The target is dihydroneopterin aldolase from Paraburkholderia.

Target sequence: MDRFNPGSSPVHFTVVLPSSARPARDPDERRRGGAALDIVYIEGFTAQTVIGIDHDELHEPQPVQMDLAIGVPSLRACKTDQIGDTINYAAVRAELHTLLETHKVQLLEALAERIAQWLIDRFGAHWVRVKLCKPAKFDDVAAVGVIIERHCEPIG

Starting minibinder sequence: GETWEYRDGEHRMRIIRRDYGDLVIVRVELLDRDGDLLVRPNLPLRRGRRARRYMERVVEEAYNLIKENMPELSQSMLDRIWEILMEIVDALAQ

The two are predicted to dock like this:
């Protein structure tokens, strides 16, 4: 039944105390945490997706490869050794396949943007880097693609 | 993405839906009367009739987390949050 996310809690929950009620914390700790990130990586992910605007790309899935880097302020799992306190690689992989099967964009750049925004929304990432490419698109080119970086927008 | 807003005398709420194909992320933001953010659950939902029970469990988890972390919320605020989240589930489970 729960084939979509059988692992840890799916809800990413942020609690922000009001300034007057917040316990006194080292201000350098917050600045340092916001400036320094722990990175969770997925490299060499491969899949098939319909992408591109060339005639032979409009309707047929083609191979794509990607590397993902997901930056968070501090992995709680480094301190707790709990799977619920880290990025669930299995969830990333499974959801990424769903995204690649069901997206509605045509440009590789737009797809990379969607993947980046999804990682930010889904996992609370403060920074993401997405490398997304079409391998062997041309006989004399190993791959063509994009690399994008995105940061979490301030909560307004 | 689609946005909902509600406020009572003490709190303001905003719900934001962002679609990523069949993956849908719903963010709930609860703010105090001064506009400062208090809690922000993000709910990973999924489009599909077969995903309804999964989505209901995600909504229940988020709802319970909100209640645990914001015991001062009015019942009208809690009811509105539940109503909006379940409307989204109903729409996605079509």
């Amino acid at each position: 039944m729960d084939r979509f996310n059988p692992g840890s809690s799916p809800v990413h929950f942020t609690v922000v105390l009001p300034s007057s009620a917040r316990p006194a914390r080292d201000p350098d700790e917050r600045r340092r945490g916001g400036a320094a990130l722990d990175i969770v990586y997925i490299e060499g992910f491969t899949a098939q997706t319909v992408i591109g605007i060339d005639h032979d790309e409009l309707h047929e899935p083609q191979p794509v490869q990607m590397d993902l880097a997901i930056g968070v302020p501090s992995l709680r799992a480094c301190k707790t050794d709990q799977i619920g306190d880290t990025i669930n690689y299995a969830a990333v992989r499974a959801e990424l396949h769903t995204l690649l099967e069901t997206h509605k964009v045509q440009l590789l750049e737009a797809l990379a943007e969607r993947i980046a925004q999804w990682l930010i929304d889904r996992f609370g990432a403060h920074w993401v880097r997405v490398k997304l490419c079409k391998p062997a698109k041309f006989d004399d080119v190993a791959a063509v693609g994009v690399i994008i970086e995105r940061h979490c927008e301030p909560i307004g | 993405g689609e946005t909902w807003e509600y406020r009572d005398g003490e709190h303001r709420m905003r719900i934001i839906r962002r679609d990523y194909g069949d993956l849908v992320i719903v963010r709930v933001e609860l703010l105090d009367r001064d506009g400062d953010l208090l809690v922000r659950p993000n709910l990973p939902l999924r489009r599909g009739r077969r995903a309804r029970r999964y989505m209901e469990r995600v909504v229940e988890e988020a709802y319970n987390l909100i209640k645990e972390n914001m015991p001062e919320l009015s019942q009208s605020m809690l009811d509105r949050i539940w109503e909006i989240l379940m409307e989204i589930v109903d729409a996605l489970a079509q």

All structures and binding effects described here come from computed models of the complex, and none has been measured.

## Candidate 1: Leu23Asn

Leu23, on the binder's third strand, rests against target Glu95, Thr98 and Trp118. In predicted binding, the Leu23Asn variant is impaired relative to the starting sequence, which remains the working design. The variant cannot be placed reliably on the target, so its contacts are unknown. A polar amide is probably a poor substitute for leucine beside the tryptophan ring.

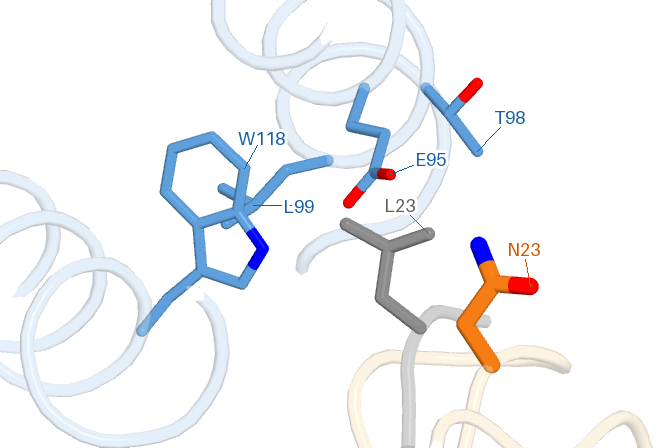
Leu23Asn with target Glu95, Thr98, Leu99 and Trp118; close-ups show the old side chain in gray, the new one in orange and target residues in blue. Each close-up shows one of several predicted models, with close polar atoms joined by dashes; a bond that most other predictions lack is treated as absent in the text.

## Candidate 2: Arg53Gln

Arg53, in the binder's first helix, has no consistent partner on the target. The modelled interaction of the Arg53Gln variant keeps the strength of the working design, and the mutation is not adopted. Glutamine also finds no steady contact, which may explain the tolerance. Binder Leu38 loses contact with target Pro18 at no evident cost.

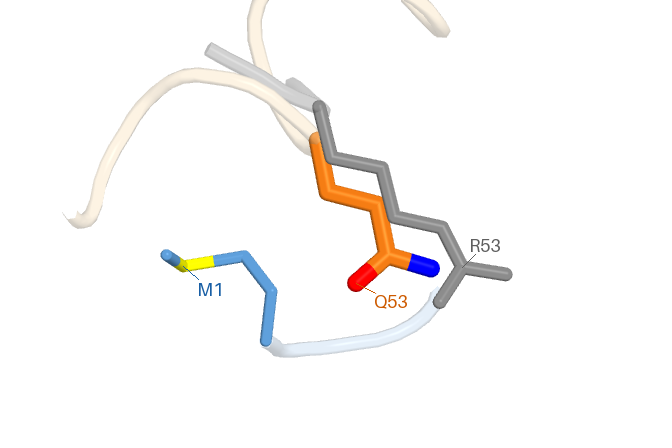
Arg53Gln with target Met1.

## Candidate 3: Ala62Gly

Ala62, in the binder's first helix, sits against target Val11. The Ala62Gly form is predicted to perform worse than the working design and is set aside. No reliable bound arrangement emerges. Glycine removes the methyl group and tends to destabilize helices, and either effect could contribute.

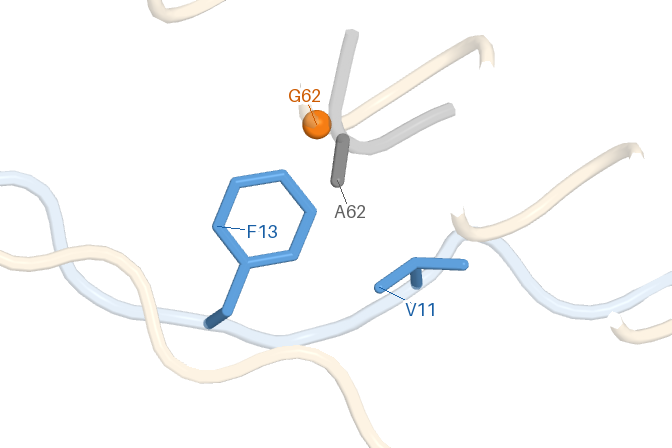
Ala62Gly with target Val11 and Phe13.

## Candidate 4: Ala51Gln

Ala51 lies in the binder's first helix and makes no steady target contact. The prediction flags Ala51Gln as possibly neutral for affinity, and alanine stays. The longer side chain still does not engage the target. Elsewhere, binder Tyr20 gains contact with target Leu99, while binder Asn69 parts from target Val15.

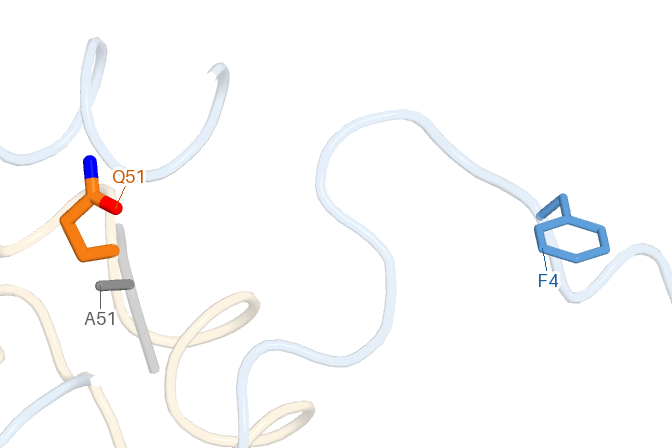
Ala51Gln with target Phe4.

## Candidate 5: Arg53Glu

This mutation reverses the charge of binder Arg53, a helix residue without a regular target partner. Where Arg53Glu is made, computed affinity is preserved, and the working design stands. Glutamate likewise forms no lasting contact, and binder Asn69 leaves target Val15. With positive, neutral and negative residues faring alike, charge here appears unimportant.

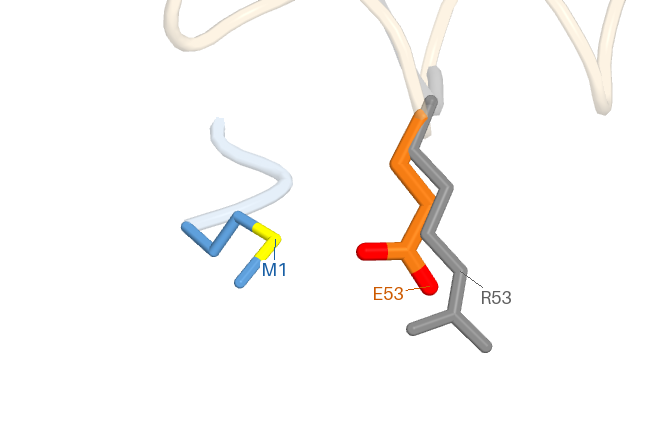
Arg53Glu with target Met1.

## Candidate 6: Glu61Thr

Glu61, in the binder's first helix, hydrogen-bonds to target Ser9 and lies against both Ser9 and Val11. Following Glu61Thr, predicted binding is essentially unaltered, and the mutation is not kept. Threonine touches only Val11. Binder Val39 and Tyr54 also lose their respective contacts with target Val15 and Phe4. The bond to Ser9 therefore seems dispensable.

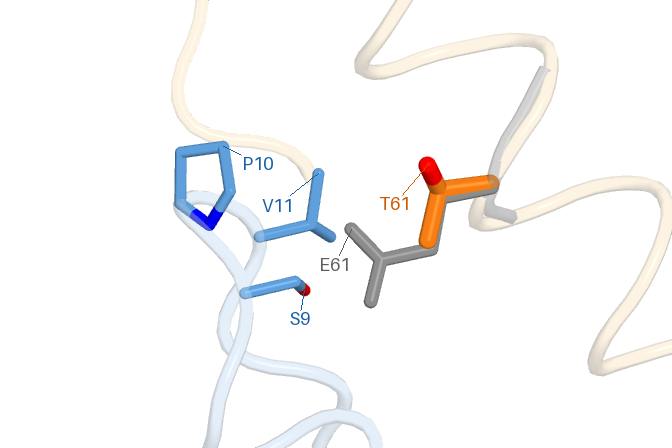
Glu61Thr with target Ser9, Pro10 and Val11.

## Candidate 7: Arg50Lys

Arg50, also in the binder's first helix, has no stable contact with the target. In terms of modelled binding, the Arg50Lys variant is about unchanged, so arginine remains. Lysine conserves the charge and only grazes target Met1, probably too lightly to matter. Binder Leu38 and Asn69 separate from target Pro18 and Val15, respectively.

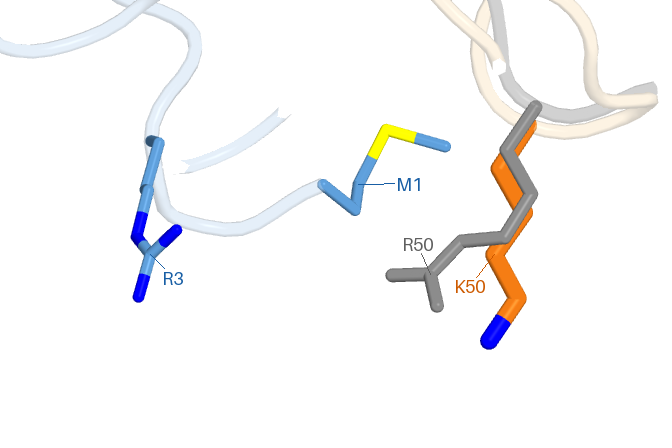
Arg50Lys with target Met1 and Arg3.

## Candidate 8: Arg46Val

Arg46, on the binder's fourth strand, lies against target Thr98 and hydrogen-bonds to it. The predicted interaction of the Arg46Val variant gains strength over the working design, and the mutation is carried forward.

Valine makes no steady target contact in this candidate. Binder Tyr20 now meets target Leu99 and binder Asn42 meets target Arg122, while binder Leu23, Leu38 and Asn69 lose target Thr98, Pro18 and Val15, respectively. These mixed changes do not clearly explain the gain, although valine's preference for strand geometry may help.

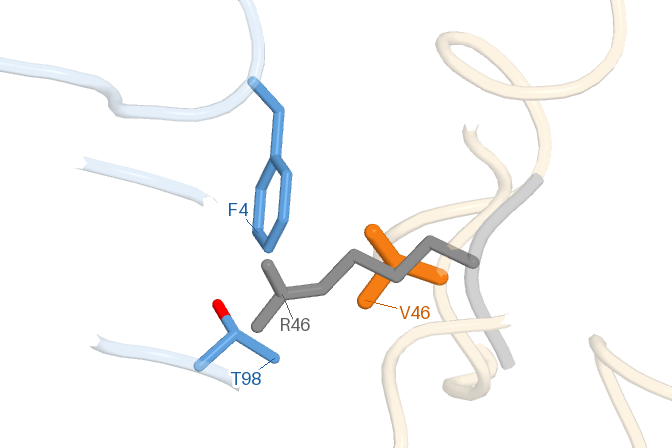
Arg46Val with target Phe4 and Thr98.

## Candidate 9: Asn42Ser

Asn42, on the binder's fourth strand, pairs backbone to backbone with target His12, hydrogen-bonds to the backbone of target Asp121 and touches target Arg122. Against the target, the Asn42Ser form is predicted to perform better than the working design, and it takes that design's place. Serine retains all these contacts, and binder Tyr20 gains a hydrogen bond to the backbone of target Trp118. The shorter polar side chain may let the surfaces settle together more easily.

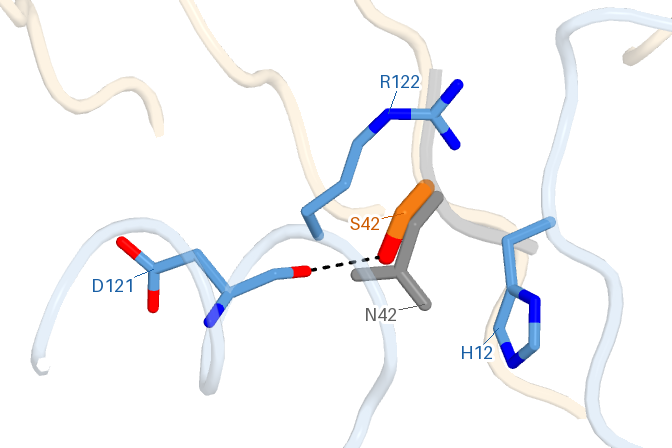
Asn42Ser with target His12, Asp121 and Arg122.

## Candidate 10: Ala62Ile

This mutation enlarges binder Ala62, the helix residue facing target Val11. Ala62Ile registers as a possibly neutral change in computed affinity and is not retained. Isoleucine still touches Val11, and binder Ala51 and Tyr54 reach target Phe4 and Pro10, respectively. However, binder Ser42 loses its bond to the backbone of target Asp121, so gains and losses may cancel.

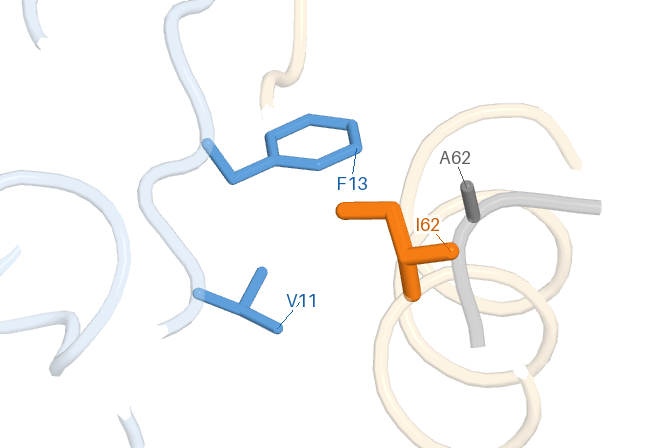
Ala62Ile with target Val11 and Phe13.

## Candidate 11: Asp22Glu

Asp22, in the loop between the binder's second and third strands, touches target Thr102 and hydrogen-bonds to it through its own backbone. Where Asp22Glu is made, predicted affinity falls sharply, and aspartate is kept.

Glutamate still touches Thr102 and forms a salt bridge with target Arg3, but the backbone hydrogen bond disappears. Target Asp2 also gains packing from binder Tyr54 and a salt bridge with binder Arg57. The longer side chain may disturb the loop, with contacts to the target's probably mobile N-terminus offering little compensation.

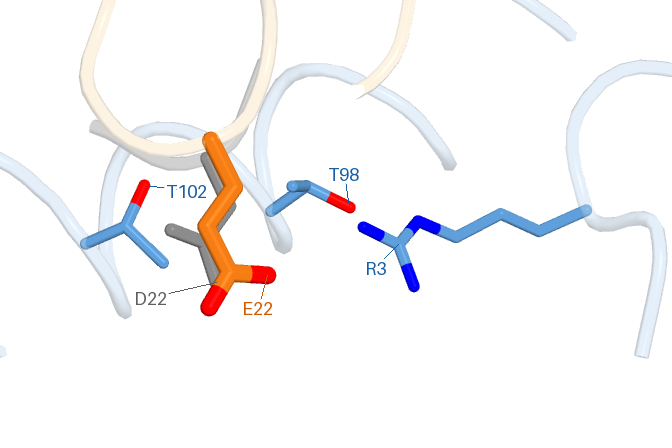
Asp22Glu with target Arg3, Thr98 and Thr102.

## Candidate 12: Arg27Leu

In the working design, Arg27 on the binder's third strand forms a salt bridge with target Asp121. Following Arg27Leu, modelled binding is enhanced, and the mutation joins Arg46Val and Asn42Ser. Leucine rests against Asp121, and binder Val58 gains contact with target Pro10. Because binder Arg18 also pairs with Asp121, a second positive charge may be worth less than compact nonpolar packing.

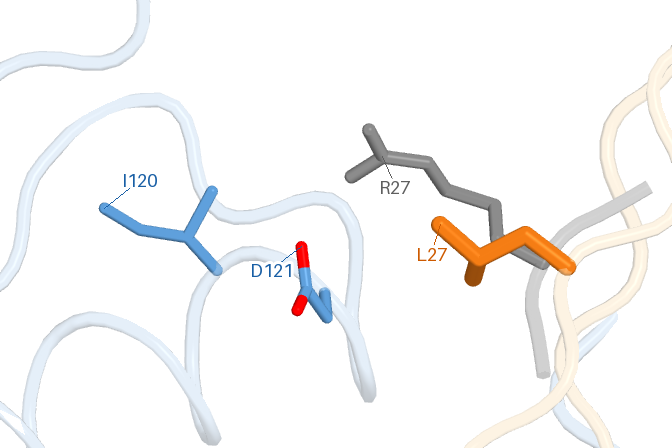
Arg27Leu with target Ile120 and Asp121.

## Candidate 13: Leu65Arg

Leu65, in the binder's first helix, covers target Val11 and Phe13. In predicted binding, the Leu65Arg variant is improved, and it becomes the working design. Arginine gives up Val11 but stays against Phe13 and forms a salt bridge with target Asp85. Its long aliphatic stem and charged tip plausibly suit a hydrophobic patch with an acidic rim.

Elsewhere, binder Arg40 adds packing and a hydrogen bond with target Thr14, and binder Ser42 bonds to target Arg122. Binder Ile25 and Asn69 lose target Asp121 and Phe13, respectively, and the backbone bond between binder Leu38 and target Val16 breaks.

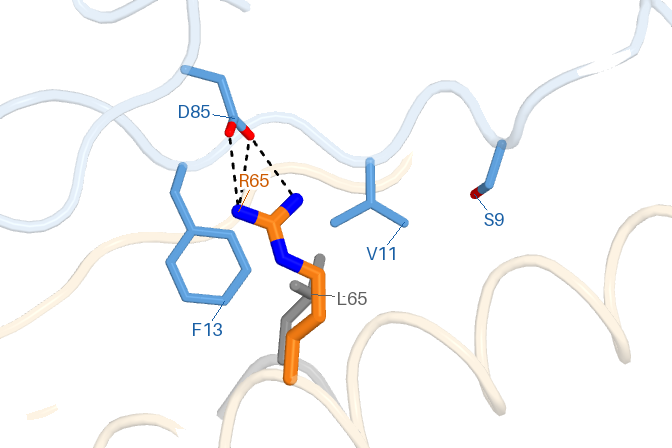
Leu65Arg with target Ser9, Val11, Phe13 and Asp85.

## Candidate 14: Pro41Ile

Pro41, on the binder's fourth strand, lies against target Phe13. The computed interaction of the Pro41Ile variant keeps the strength of the working design, and proline stays. Isoleucine contacts the same residue and no other contact changes, suggesting that either nonpolar side chain is adequate.

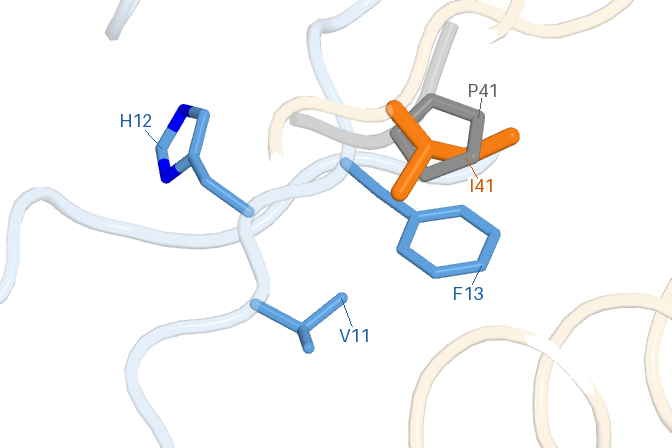
Pro41Ile with target Val11, His12 and Phe13.

## Candidate 15: Tyr20Phe

Tyr20, on the binder's second strand, nestles among target Leu99, Arg114, Gln117 and Trp118. It hydrogen-bonds to target Asp121 and to the backbones of Gln117 and Trp118. The Tyr20Phe form is expected to perform on a par with the working design and is not adopted. Phenylalanine keeps the packing but loses these bonds, while the backbone of binder Arg40 gains one to target Thr14. The ring appears to matter more than its hydroxyl.

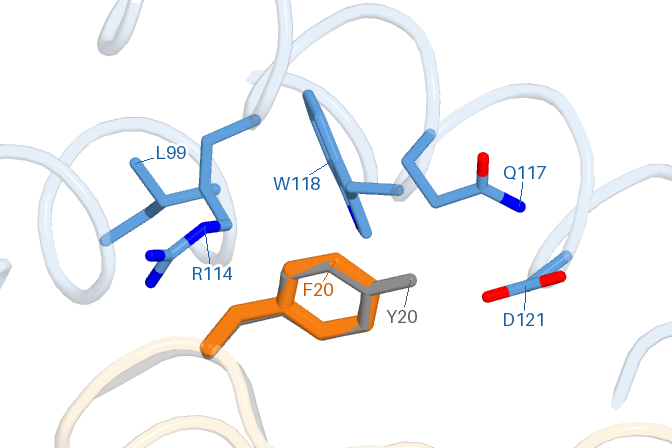
Tyr20Phe with target Leu99, Arg114, Gln117, Trp118 and Asp121.

## Final design and target preferences

The best design carries Arg27Leu, Asn42Ser, Arg46Val and Leu65Arg. Its interface is modelled with confidence, and its predicted binding is far better than that of the starting sequence.

Final sequence: GETWEYRDGEHRMRIIRRDYGDLVIVLVELLDRDGDLLVRPSLPLVRGRRARRYMERVVEEAYNRIKENMPELSQSMLDRIWEILMEIVDALAQ

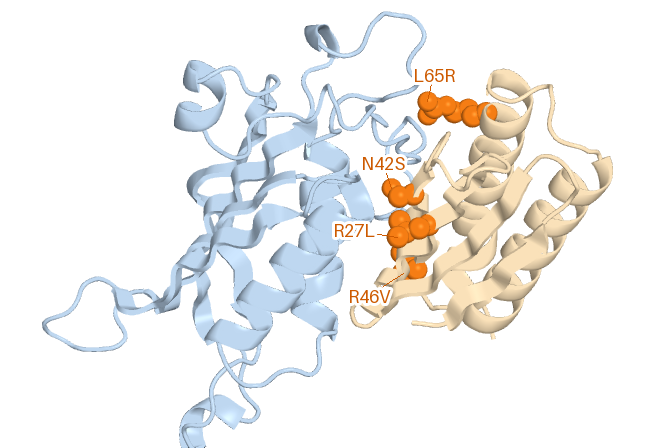
The final complex, with the target in pale blue, the binder in pale orange and side chains that differ from the start as orange spheres.

Against the target's helices, the predictions favor an aromatic ring at binder position 20 and leucine at 23, both beside target Trp118. They favor aspartate at 22, with its backbone bond to target Thr102. Target Asp121 is well served by a salt bridge from binder Arg18 and packing from binder Leu27.

Along the target's N-terminal segment, binder residues 40 and 42 make backbone bonds to target Thr14 and His12. The predictions prefer serine to asparagine at 42 and valine to arginine at 46, which touches target Phe4 in the final model. Target Phe13 accepts proline or isoleucine at binder position 41, and target Val11 accepts alanine or isoleucine at 62. Arginine is favored at 65, where it spans target Phe13 and Asp85.

The predictions disfavor asparagine at binder position 23, glycine at 62 and especially glutamate at 22, despite the salt bridges that accompany it. The mutations tried at binder positions 50, 51, 53 and 61 make little predicted difference.